Designing an antibody Fv against a DUF5679 protein

The target is a DUF5679 domain-containing protein from Bacillota: MEAYKKWTAIPKESRKKIMSNVYCVNCSDAVTITNFTVKNDAYGILLKGECRTCGGRVARLVEMV

The starting Fv, numbered sequentially along each chain, is: VH: EVQLVESGGGLVQPGGSLRLSCAASGFTFSNYYMHWVRQAPGKGLEWVAGINPKSGRTYYADSVKGRFTISADTSKNTAYLQMNSLRAEDTAVYYCARQPKNGYHSFAYWGQGTLVTVSS VL: DIQMTQSPSSLSASVGDRVTITCRASQDVDDLLAWYQQKPGKAPKLLISWAYRLQSGVPSRFSGSGSGTDFTLTISSLQPEDFATYYCQQGDDLPYTFGQGTKVEIK

Folding the sequences together gives this model.
């Protein structure tokens, strides 16, 4: 629950930018993450989900102070 | 081409100090976490310290906390490990390693290592 | 700290054999598990990240499986160049920790 609160505390426009700037190894490109969960990480929070284009697993680290 | 080159290892007496360097090339230093991982002779791998060069935030294994200081100079693309109050159990090959800021908390790039021997 | 325990500590196998190495974490590390190969006098080489993801340039005979606490590295058909020590590493929390290693010897 704390990780989700950290995520929703980020402004909506920043969240949209983060979600659409996720590297997908299968696509070799920045993609949009879908169907993701949020977890705490040593460096902040980690989004883990699926590439919108290929369905492959992707993750995005969001660094937090 | 990504390269990491360690230097500064050598023979030192217990209680002594050494400063290791990790010169990096082929990437923008501030976009990655940098780490030191050591391996005692005939033993496994032990994470020692990490740094976010962009923010300056540092992280240490309990075994080295208070004795070792990791730092980075982004203008020189170089990470450092200042090792003080050295003990025999600090004898190891010290590798620097690069960690991407993408949630894959693993090390795809390593240097070749530098040997530190702590002995009377 | 998260303890990583590998099994077995060593094994001998013939070229062509299927080899399986296991790694157990003392707590749930999700899928944040990496496998490394290390040959004498060399730095570790990343084989697999995120429990399953084969690194570029790594032969497809290597594969990884598992999540949570129990993980497996498999070499489907052992080759002479696979003589090495293998390490698992959890990336869920600092300090990042490694298994004690598994030495694979070719008969």
């Amino acid at each position: 629950m704390e990780a989700y609160k950290k995520w929703t505390a980020i402004p909506k426009e920043s969240r949209k930018k983060i979600m659409s700037n996720v590297y997908c190894v299968n696509c070799s490109d920045a993609v949009t993450i879908t169907n993701f969960t949020v977890k705490n990480d040593a460096y902040g929070i980690l989004l883990k989900g699926e590439c919108r284009t290929c369905g492959g697993r992707v993750a995005r680290l969001v660094e937090m102070v | 081409e990504v390269q990491l080159v360690e230097s500064g290892g050598g023979l030192v007496q217990p209680g002594g100090s050494l400063r290791l360097s990790c010169a990096a090339s082929g990437f923008t230093f501030s976009n990655y976490y940098m780490h030191w991982v050591r391996q005692a002779p005939g033993k496994g791998l032990e994470w020692v310290a990490g740094i976010n060069p962009k923010s300056g935030r540092t992280y240490y294994a309990d075994s080295v906390k208070g004795r070792f200081t990791i730092s980075a100079d982004t203008s020189k693309n170089t990470a450092y490990l200042q090792m003080n109050s050295l003990r025999a159990e600090d004898t190891a090959v010290y590798y620097c390693a690069r960690q991407p800021k993408n949630g894959y908390h693993s090390f795809a790039y390593w240097g070749q290592g530098t040997l530190v021997t702590v002995s009377s | 700290d998260i303890q990583m325990t590998q099994s077995p500590s060593s094994l001998s196998a013939s070229v062509g054999d299927r080899v399986t190495i296991t790694c157990r974490a003392s707590q749930d590390v999700d899928d944040l598990l990496a496998w490394y190969q290390q040959k004498p006098g060399k730095a570790p080489k990343l084989l697999i990240s995120w429990a399953y993801r084969l690194q570029s340039g790594v032969p497809s005979r290597f594969s990884g499986s598992g999540s949570g606490t129990d993980f497996t590295l498999t070499i489907s058909s052992l080759q002479p160049e696979d003589f090495a020590t293998y390490y698992c590493q959890q990336g869920d929390d600092l300090p990042y920790t490694f298994g004690q290693g598994t030495k694979v010897e070719i008969k």

All structures and binding outcomes here are computed predictions, not measurements.

Trial 1 changes VL aspartate 31 to asparagine and VL tyrosine 96 to glutamine. Asp31 forms salt bridges with the target's Lys48 and Arg57, while Tyr96 grazes its Tyr43. The pair is predicted to reduce affinity and is dropped. Gln96 remains marginal, and Asn31 keeps only a hydrogen bond to Lys48. Losing a negative charge beside basic residues is the likely cost.

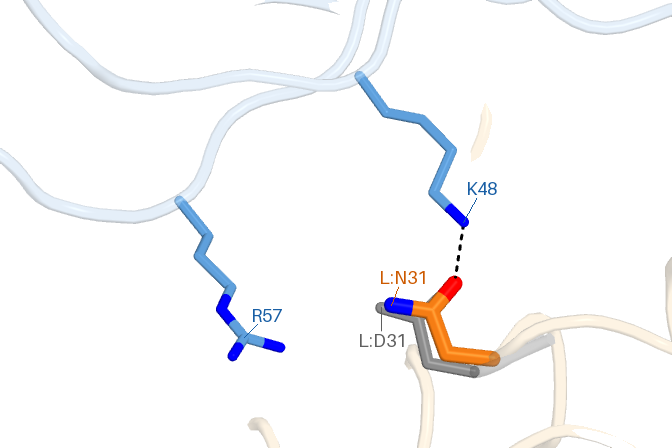
VL aspartate 31 to asparagine near target Lys48 and Arg57, with the old side chain gray, the new one orange and target residues blue. In every panel, a dashed line is a polar contact in that particular model; only those that persist from model to model count as bonds in the text.

Trial 2 changes VL aspartate 92, salt-bridged to the target's Lys39, to arginine, and VL tyrosine 96 to histidine. Predicted affinity improves, making this the current lead. Arg92 gives up the bridge, but His96 packs against the target's Tyr43 and hydrogen-bonds to it, and VL Leu94 joins in. The smaller polar ring probably fits Tyr43 better, though neither mutation is tested alone.

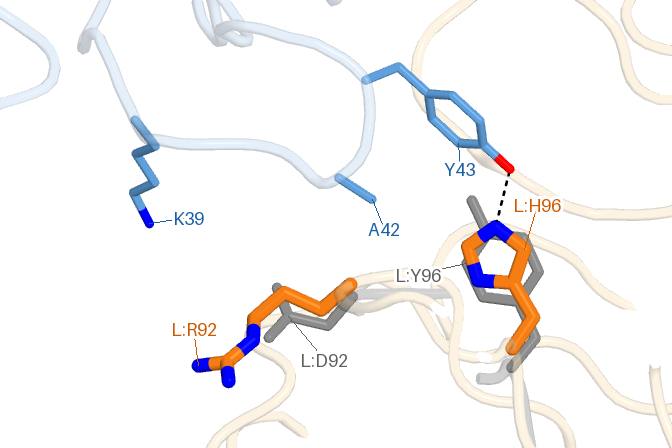
VL aspartate 92 to arginine and tyrosine 96 to histidine, with target Lys39, Ala42 and Tyr43.

Trial 3 changes VH lysine 101 to arginine and VH glycine 103 to proline. Lys101 lies against the target's Glu63 in a salt bridge, and Gly103 brushes its Leu46 and Leu61. These mutations are expected to lower affinity and are discarded. Arg101 keeps the bridge without the packing, and Pro103 meets the target's Tyr23. Proline may restrict a loop that needs glycine's freedom.

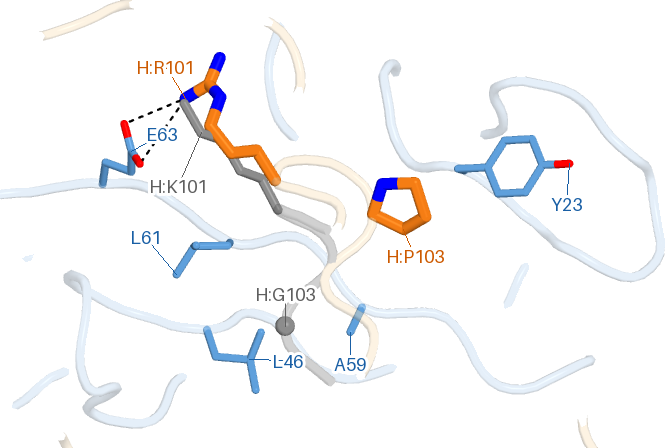
VH lysine 101 to arginine and glycine 103 to proline, with target Tyr23, Leu46, Ala59, Leu61 and Glu63.

Trial 4 changes VH histidine 35, at the edge of the target's Tyr43, to tryptophan, and VL aspartate 30, bridging its Lys39 and Lys48, to tyrosine. One would expect weaker binding than the current lead, which stays. Tyr30 trades the bridges for packing on Lys39 and a hydrogen bond to the target's Asn40 backbone. Trp35 adds little, and VH Gln99 loses Tyr43. Lost charge and crowding could both contribute.

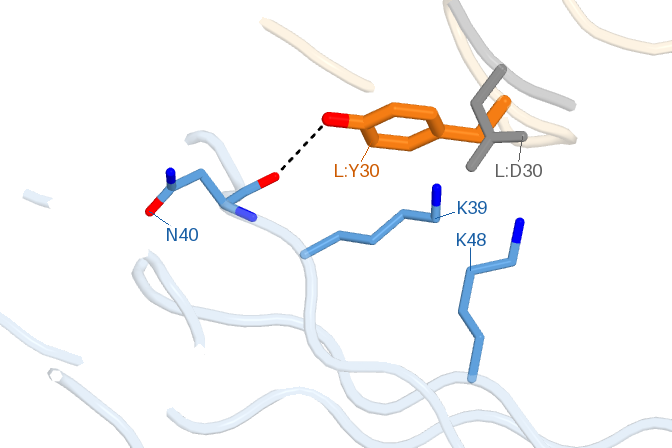
VL aspartate 30 to tyrosine, with target Lys39, Asn40 and Lys48.

Trial 5 changes VH glutamine 99 to phenylalanine and VL tyrosine 52 to aspartate. Gln99 packs and hydrogen-bonds with the target's Tyr43, and Tyr52 rests on its Arg57. Affinity is gained in the model, and this becomes the current lead. Phe99 packs against Tyr43, whose hydrogen bond passes to VH His35, while Asp52 takes over the Arg57 salt bridge from VL Asp31. Aromatic packing and charge pairing are both plausible reasons.

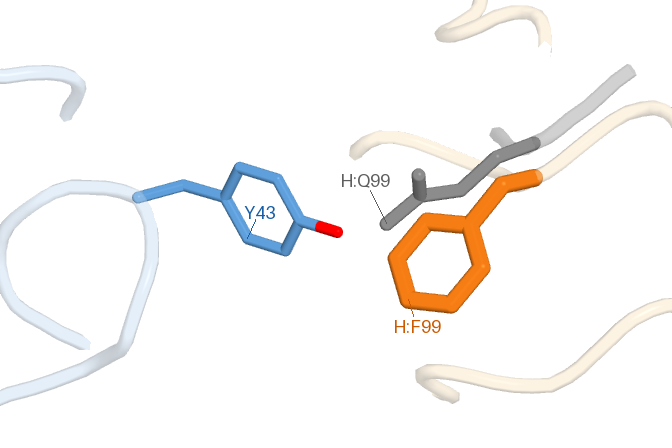
VH glutamine 99 to phenylalanine, with target Tyr43.

Trial 6 repeats VH lysine 101 to arginine and VH glycine 103 to proline in this background. Lys101 still pairs with the target's Glu63, and Gly103 skims its Leu46 and Ala59. Predicted binding is far weaker, so the current lead stands. Arg101 retains the bridge and Pro103 packs on Ala59, but VH Tyr33 loses the target's Leu61 and VH His35 its bond to Tyr43. Loop distortion is again a possibility.

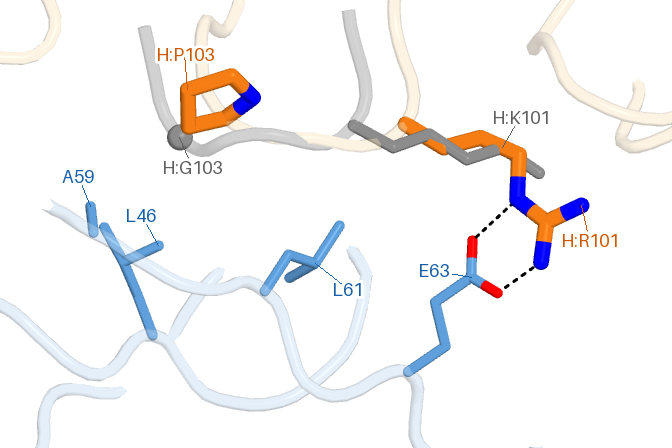
VH lysine 101 to arginine and glycine 103 to proline, with target Leu46, Ala59, Leu61 and Glu63.

Trial 7 changes VH tyrosine 104, which now lies against the target's Val25, to asparagine, and VL aspartate 30, bridging its Lys39 and Lys48, to methionine. The modelled loss of affinity is large, and both are dropped. Asn104 makes no lasting contact, and Met30 merely packs on Lys39. Removing a hydrophobic contact and a charge together probably explains the drop.

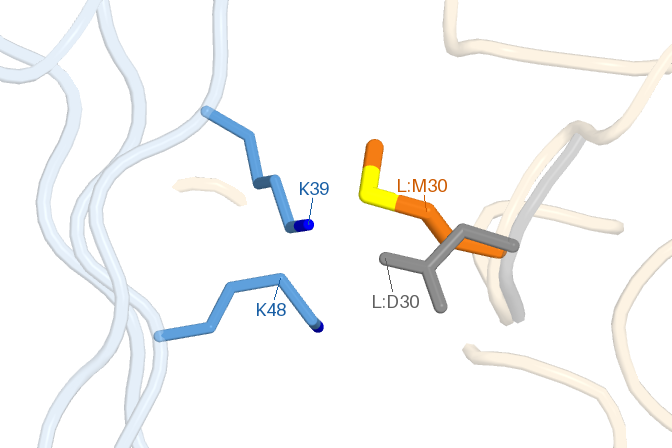
VL aspartate 30 to methionine, with target Lys39 and Lys48.

Trial 8 changes VH asparagine 52, hydrogen-bonded to the target's Glu63, to leucine, and VH tyrosine 104, on its Val25, to histidine. Predicted affinity is compromised, and neither is kept. Both new side chains only graze those partners. Leucine cannot donate a side-chain hydrogen bond, which likely leaves the carboxylate less well satisfied.

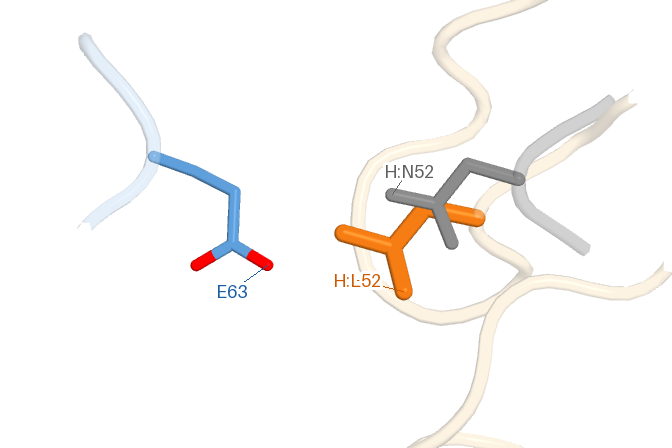
VH asparagine 52 to leucine, with target Glu63.

Trial 9 changes VH proline 100, which has no steady contact, to glutamate, and VH lysine 101, paired with the target's Glu63, to arginine. The pair is expected to raise affinity and becomes the current lead. Glu100 stays off the target, while Arg101 keeps the bridge and packs on its Leu61. VH Asn102 reaches the target's Arg60 and Leu61 backbone, and VH His105 its Leu46, although some contacts, including the Val25 packing, fade. Removing proline may let the loop resettle. Arginine is evidently tolerated, casting suspicion on Pro103 in the earlier pairings.

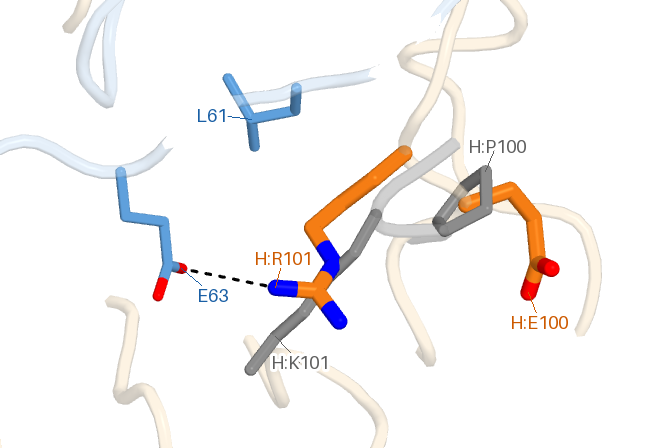
VH proline 100 to glutamate and lysine 101 to arginine, with target Leu61 and Glu63.

Trial 10 changes VH tyrosine 104, now just brushing the target's Val25, to leucine, and VL aspartate 30, bridging its Lys39 and Lys48, to glutamate. One would expect looser binding, so the current lead remains. Leu104 loses contact, VH Asn102 lets go, and Glu30 bridges only Lys39. Side-chain length seems to matter at position 30 as well as charge.

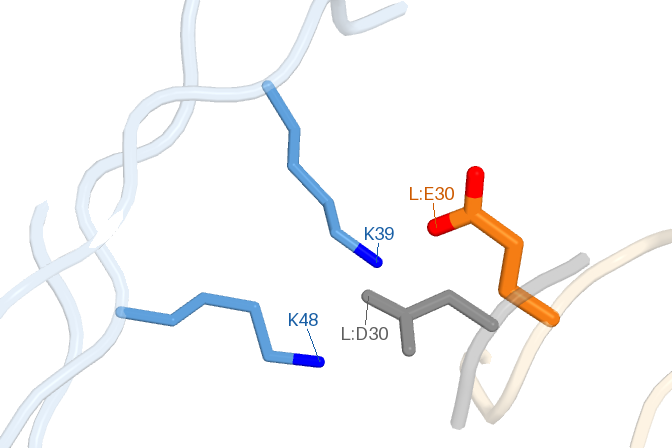
VL aspartate 30 to glutamate, with target Lys39 and Lys48.

Trial 11 changes VH tyrosine 104, near the target's Val25, to arginine, and VL aspartate 52, paired with its Arg57, to glycine. Affinity is lost in the prediction, and both are discarded. Arg104 stays peripheral, Gly52 offers Arg57 nothing, and VH Asn102 again disengages. The missing bridge and a shifted loop may share the cost.

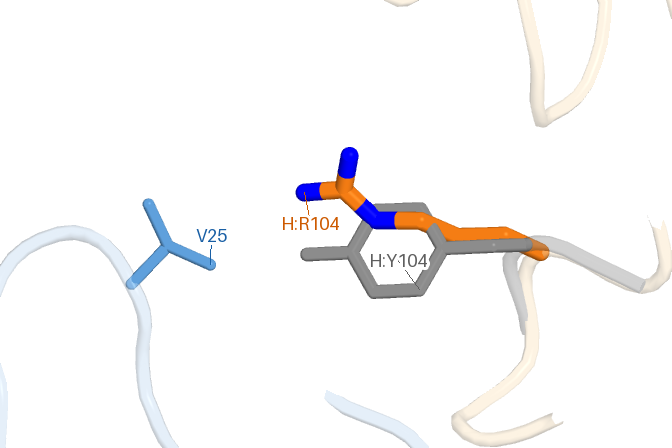
VH tyrosine 104 to arginine, with target Val25.

Trial 12 changes VH tyrosine 59 to isoleucine and VL tryptophan 50 to glutamate. Tyr59 packs against the target's Tyr43, while Trp50 covers its Arg57, Val58 and Ala59 and makes a backbone hydrogen bond with Arg57. Computed binding is far weaker than that of the current lead, which stays. Ile59 falls out of contact, and Glu50 hardly reaches the target's Lys48 and Arg57. A favorable charge apparently cannot replace broad aromatic surfaces.

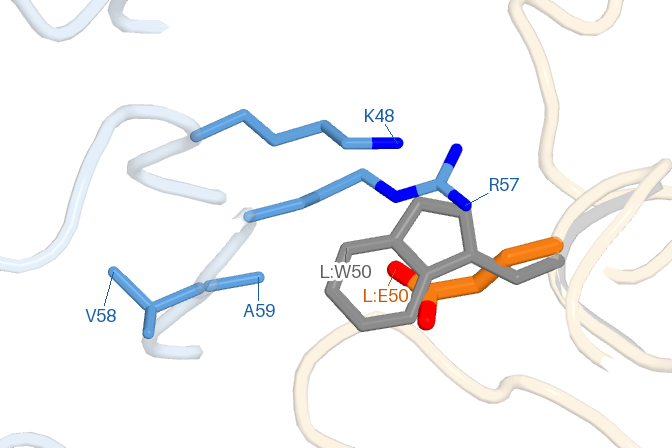
VL tryptophan 50 to glutamate, with target Lys48, Arg57, Val58 and Ala59.

Trial 13 changes VL leucine 32, against the target's Leu46, to arginine, and VL glycine 91, near its Ala42, to glutamate. The pair is predicted to reduce affinity and is dropped. Arg32 keeps Leu46 and bridges to the target's Asp41, but VH His105 loses its hold on both. Glu91 also sits near Asp41. The new bridge may simply displace an existing partner while adding an awkward acid nearby.

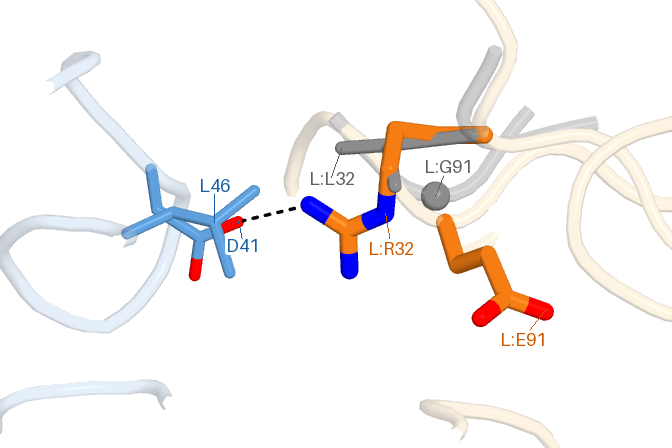
VL leucine 32 to arginine and glycine 91 to glutamate, with target Asp41 and Leu46.

Trial 14 changes VL aspartate 52 to asparagine and VL arginine 53 to isoleucine. Asp52 bridges to the target's Arg57, while Arg53 places a like charge beside it. Predicted affinity is essentially unaltered, and the current lead is retained. Asn52 hydrogen-bonds to Arg57 and Ile53 packs against it. Relieved repulsion may offset the lost bridge.

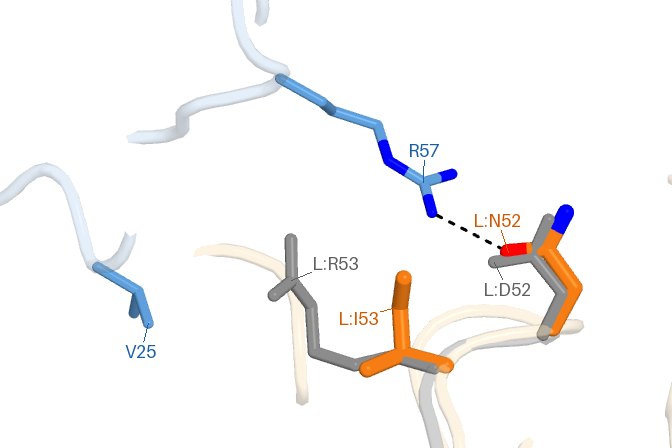
VL aspartate 52 to asparagine and arginine 53 to isoleucine, with target Val25 and Arg57.

Trial 15 changes VH arginine 57, skimming the target's Met64 and Val65, to proline, and VH tyrosine 59, against its Tyr43, to glutamate. These mutations are expected to lower affinity and are not kept. Neither new residue holds a contact, and VH Asn52 loses its bond to the target's Glu63. Lost ring packing and an altered backbone are likely causes.

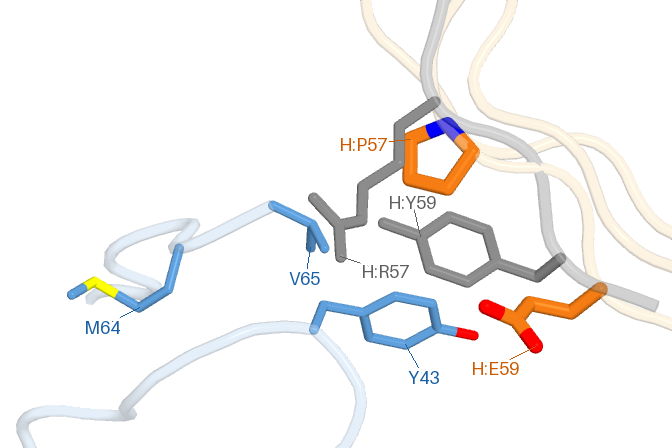
VH arginine 57 to proline and tyrosine 59 to glutamate, with target Tyr43, Met64 and Val65.

The best design overall comes from trial 9 and carries VH Phe99, Glu100 and Arg101 with VL Asp52, Arg92 and His96. It is predicted to bind far better than the start, with moderate confidence in the modelled interface.

Its sequence is: VH: EVQLVESGGGLVQPGGSLRLSCAASGFTFSNYYMHWVRQAPGKGLEWVAGINPKSGRTYYADSVKGRFTISADTSKNTAYLQMNSLRAEDTAVYYCARFERNGYHSFAYWGQGTLVTVSS VL: DIQMTQSPSSLSASVGDRVTITCRASQDVDDLLAWYQQKPGKAPKLLISWADRLQSGVPSRFSGSGSGTDFTLTISSLQPEDFATYYCQQGRDLPHTFGQGTKVEIK

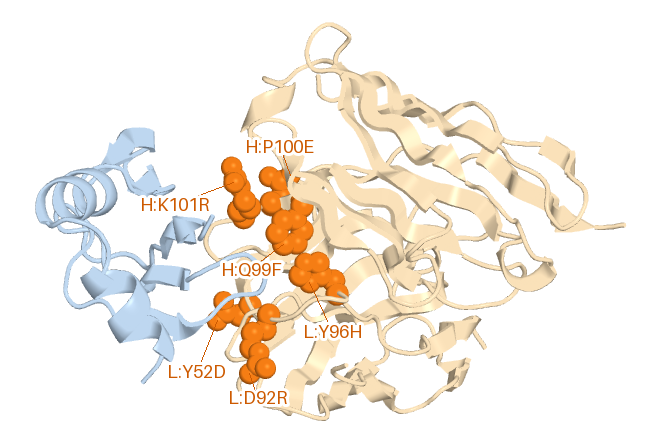
The final complex, with the target pale blue, the binder pale orange and side chains that differ from the start as orange spheres.

Because mutations come in pairs, preferences at single positions are inferences. The predictions favor surrounding the target's Tyr43 with rings and hydrophobic side chains, namely VH Tyr33, Tyr59 and Phe99 and VL Leu94, with VL His96 adding a hydrogen bond. They favor a broad aromatic, VL Trp50, across the target's residues 57 to 59. Its Lys39 and Lys48 suit short acids at VL 30 and 31, and its Arg57 an acid or polar partner at VL 52. Its Glu63 suits a positive charge at VH 101 and donors at VH 33 and 52, while its Asp41 and Leu46 are served by VH His105 and VL Leu32.

The predictions argue against proline at VH 103, replacing VH Tyr104, stripping the aromatics at VH 59 and VL 50, and adding charges that disturb the existing partners of the target's Asp41.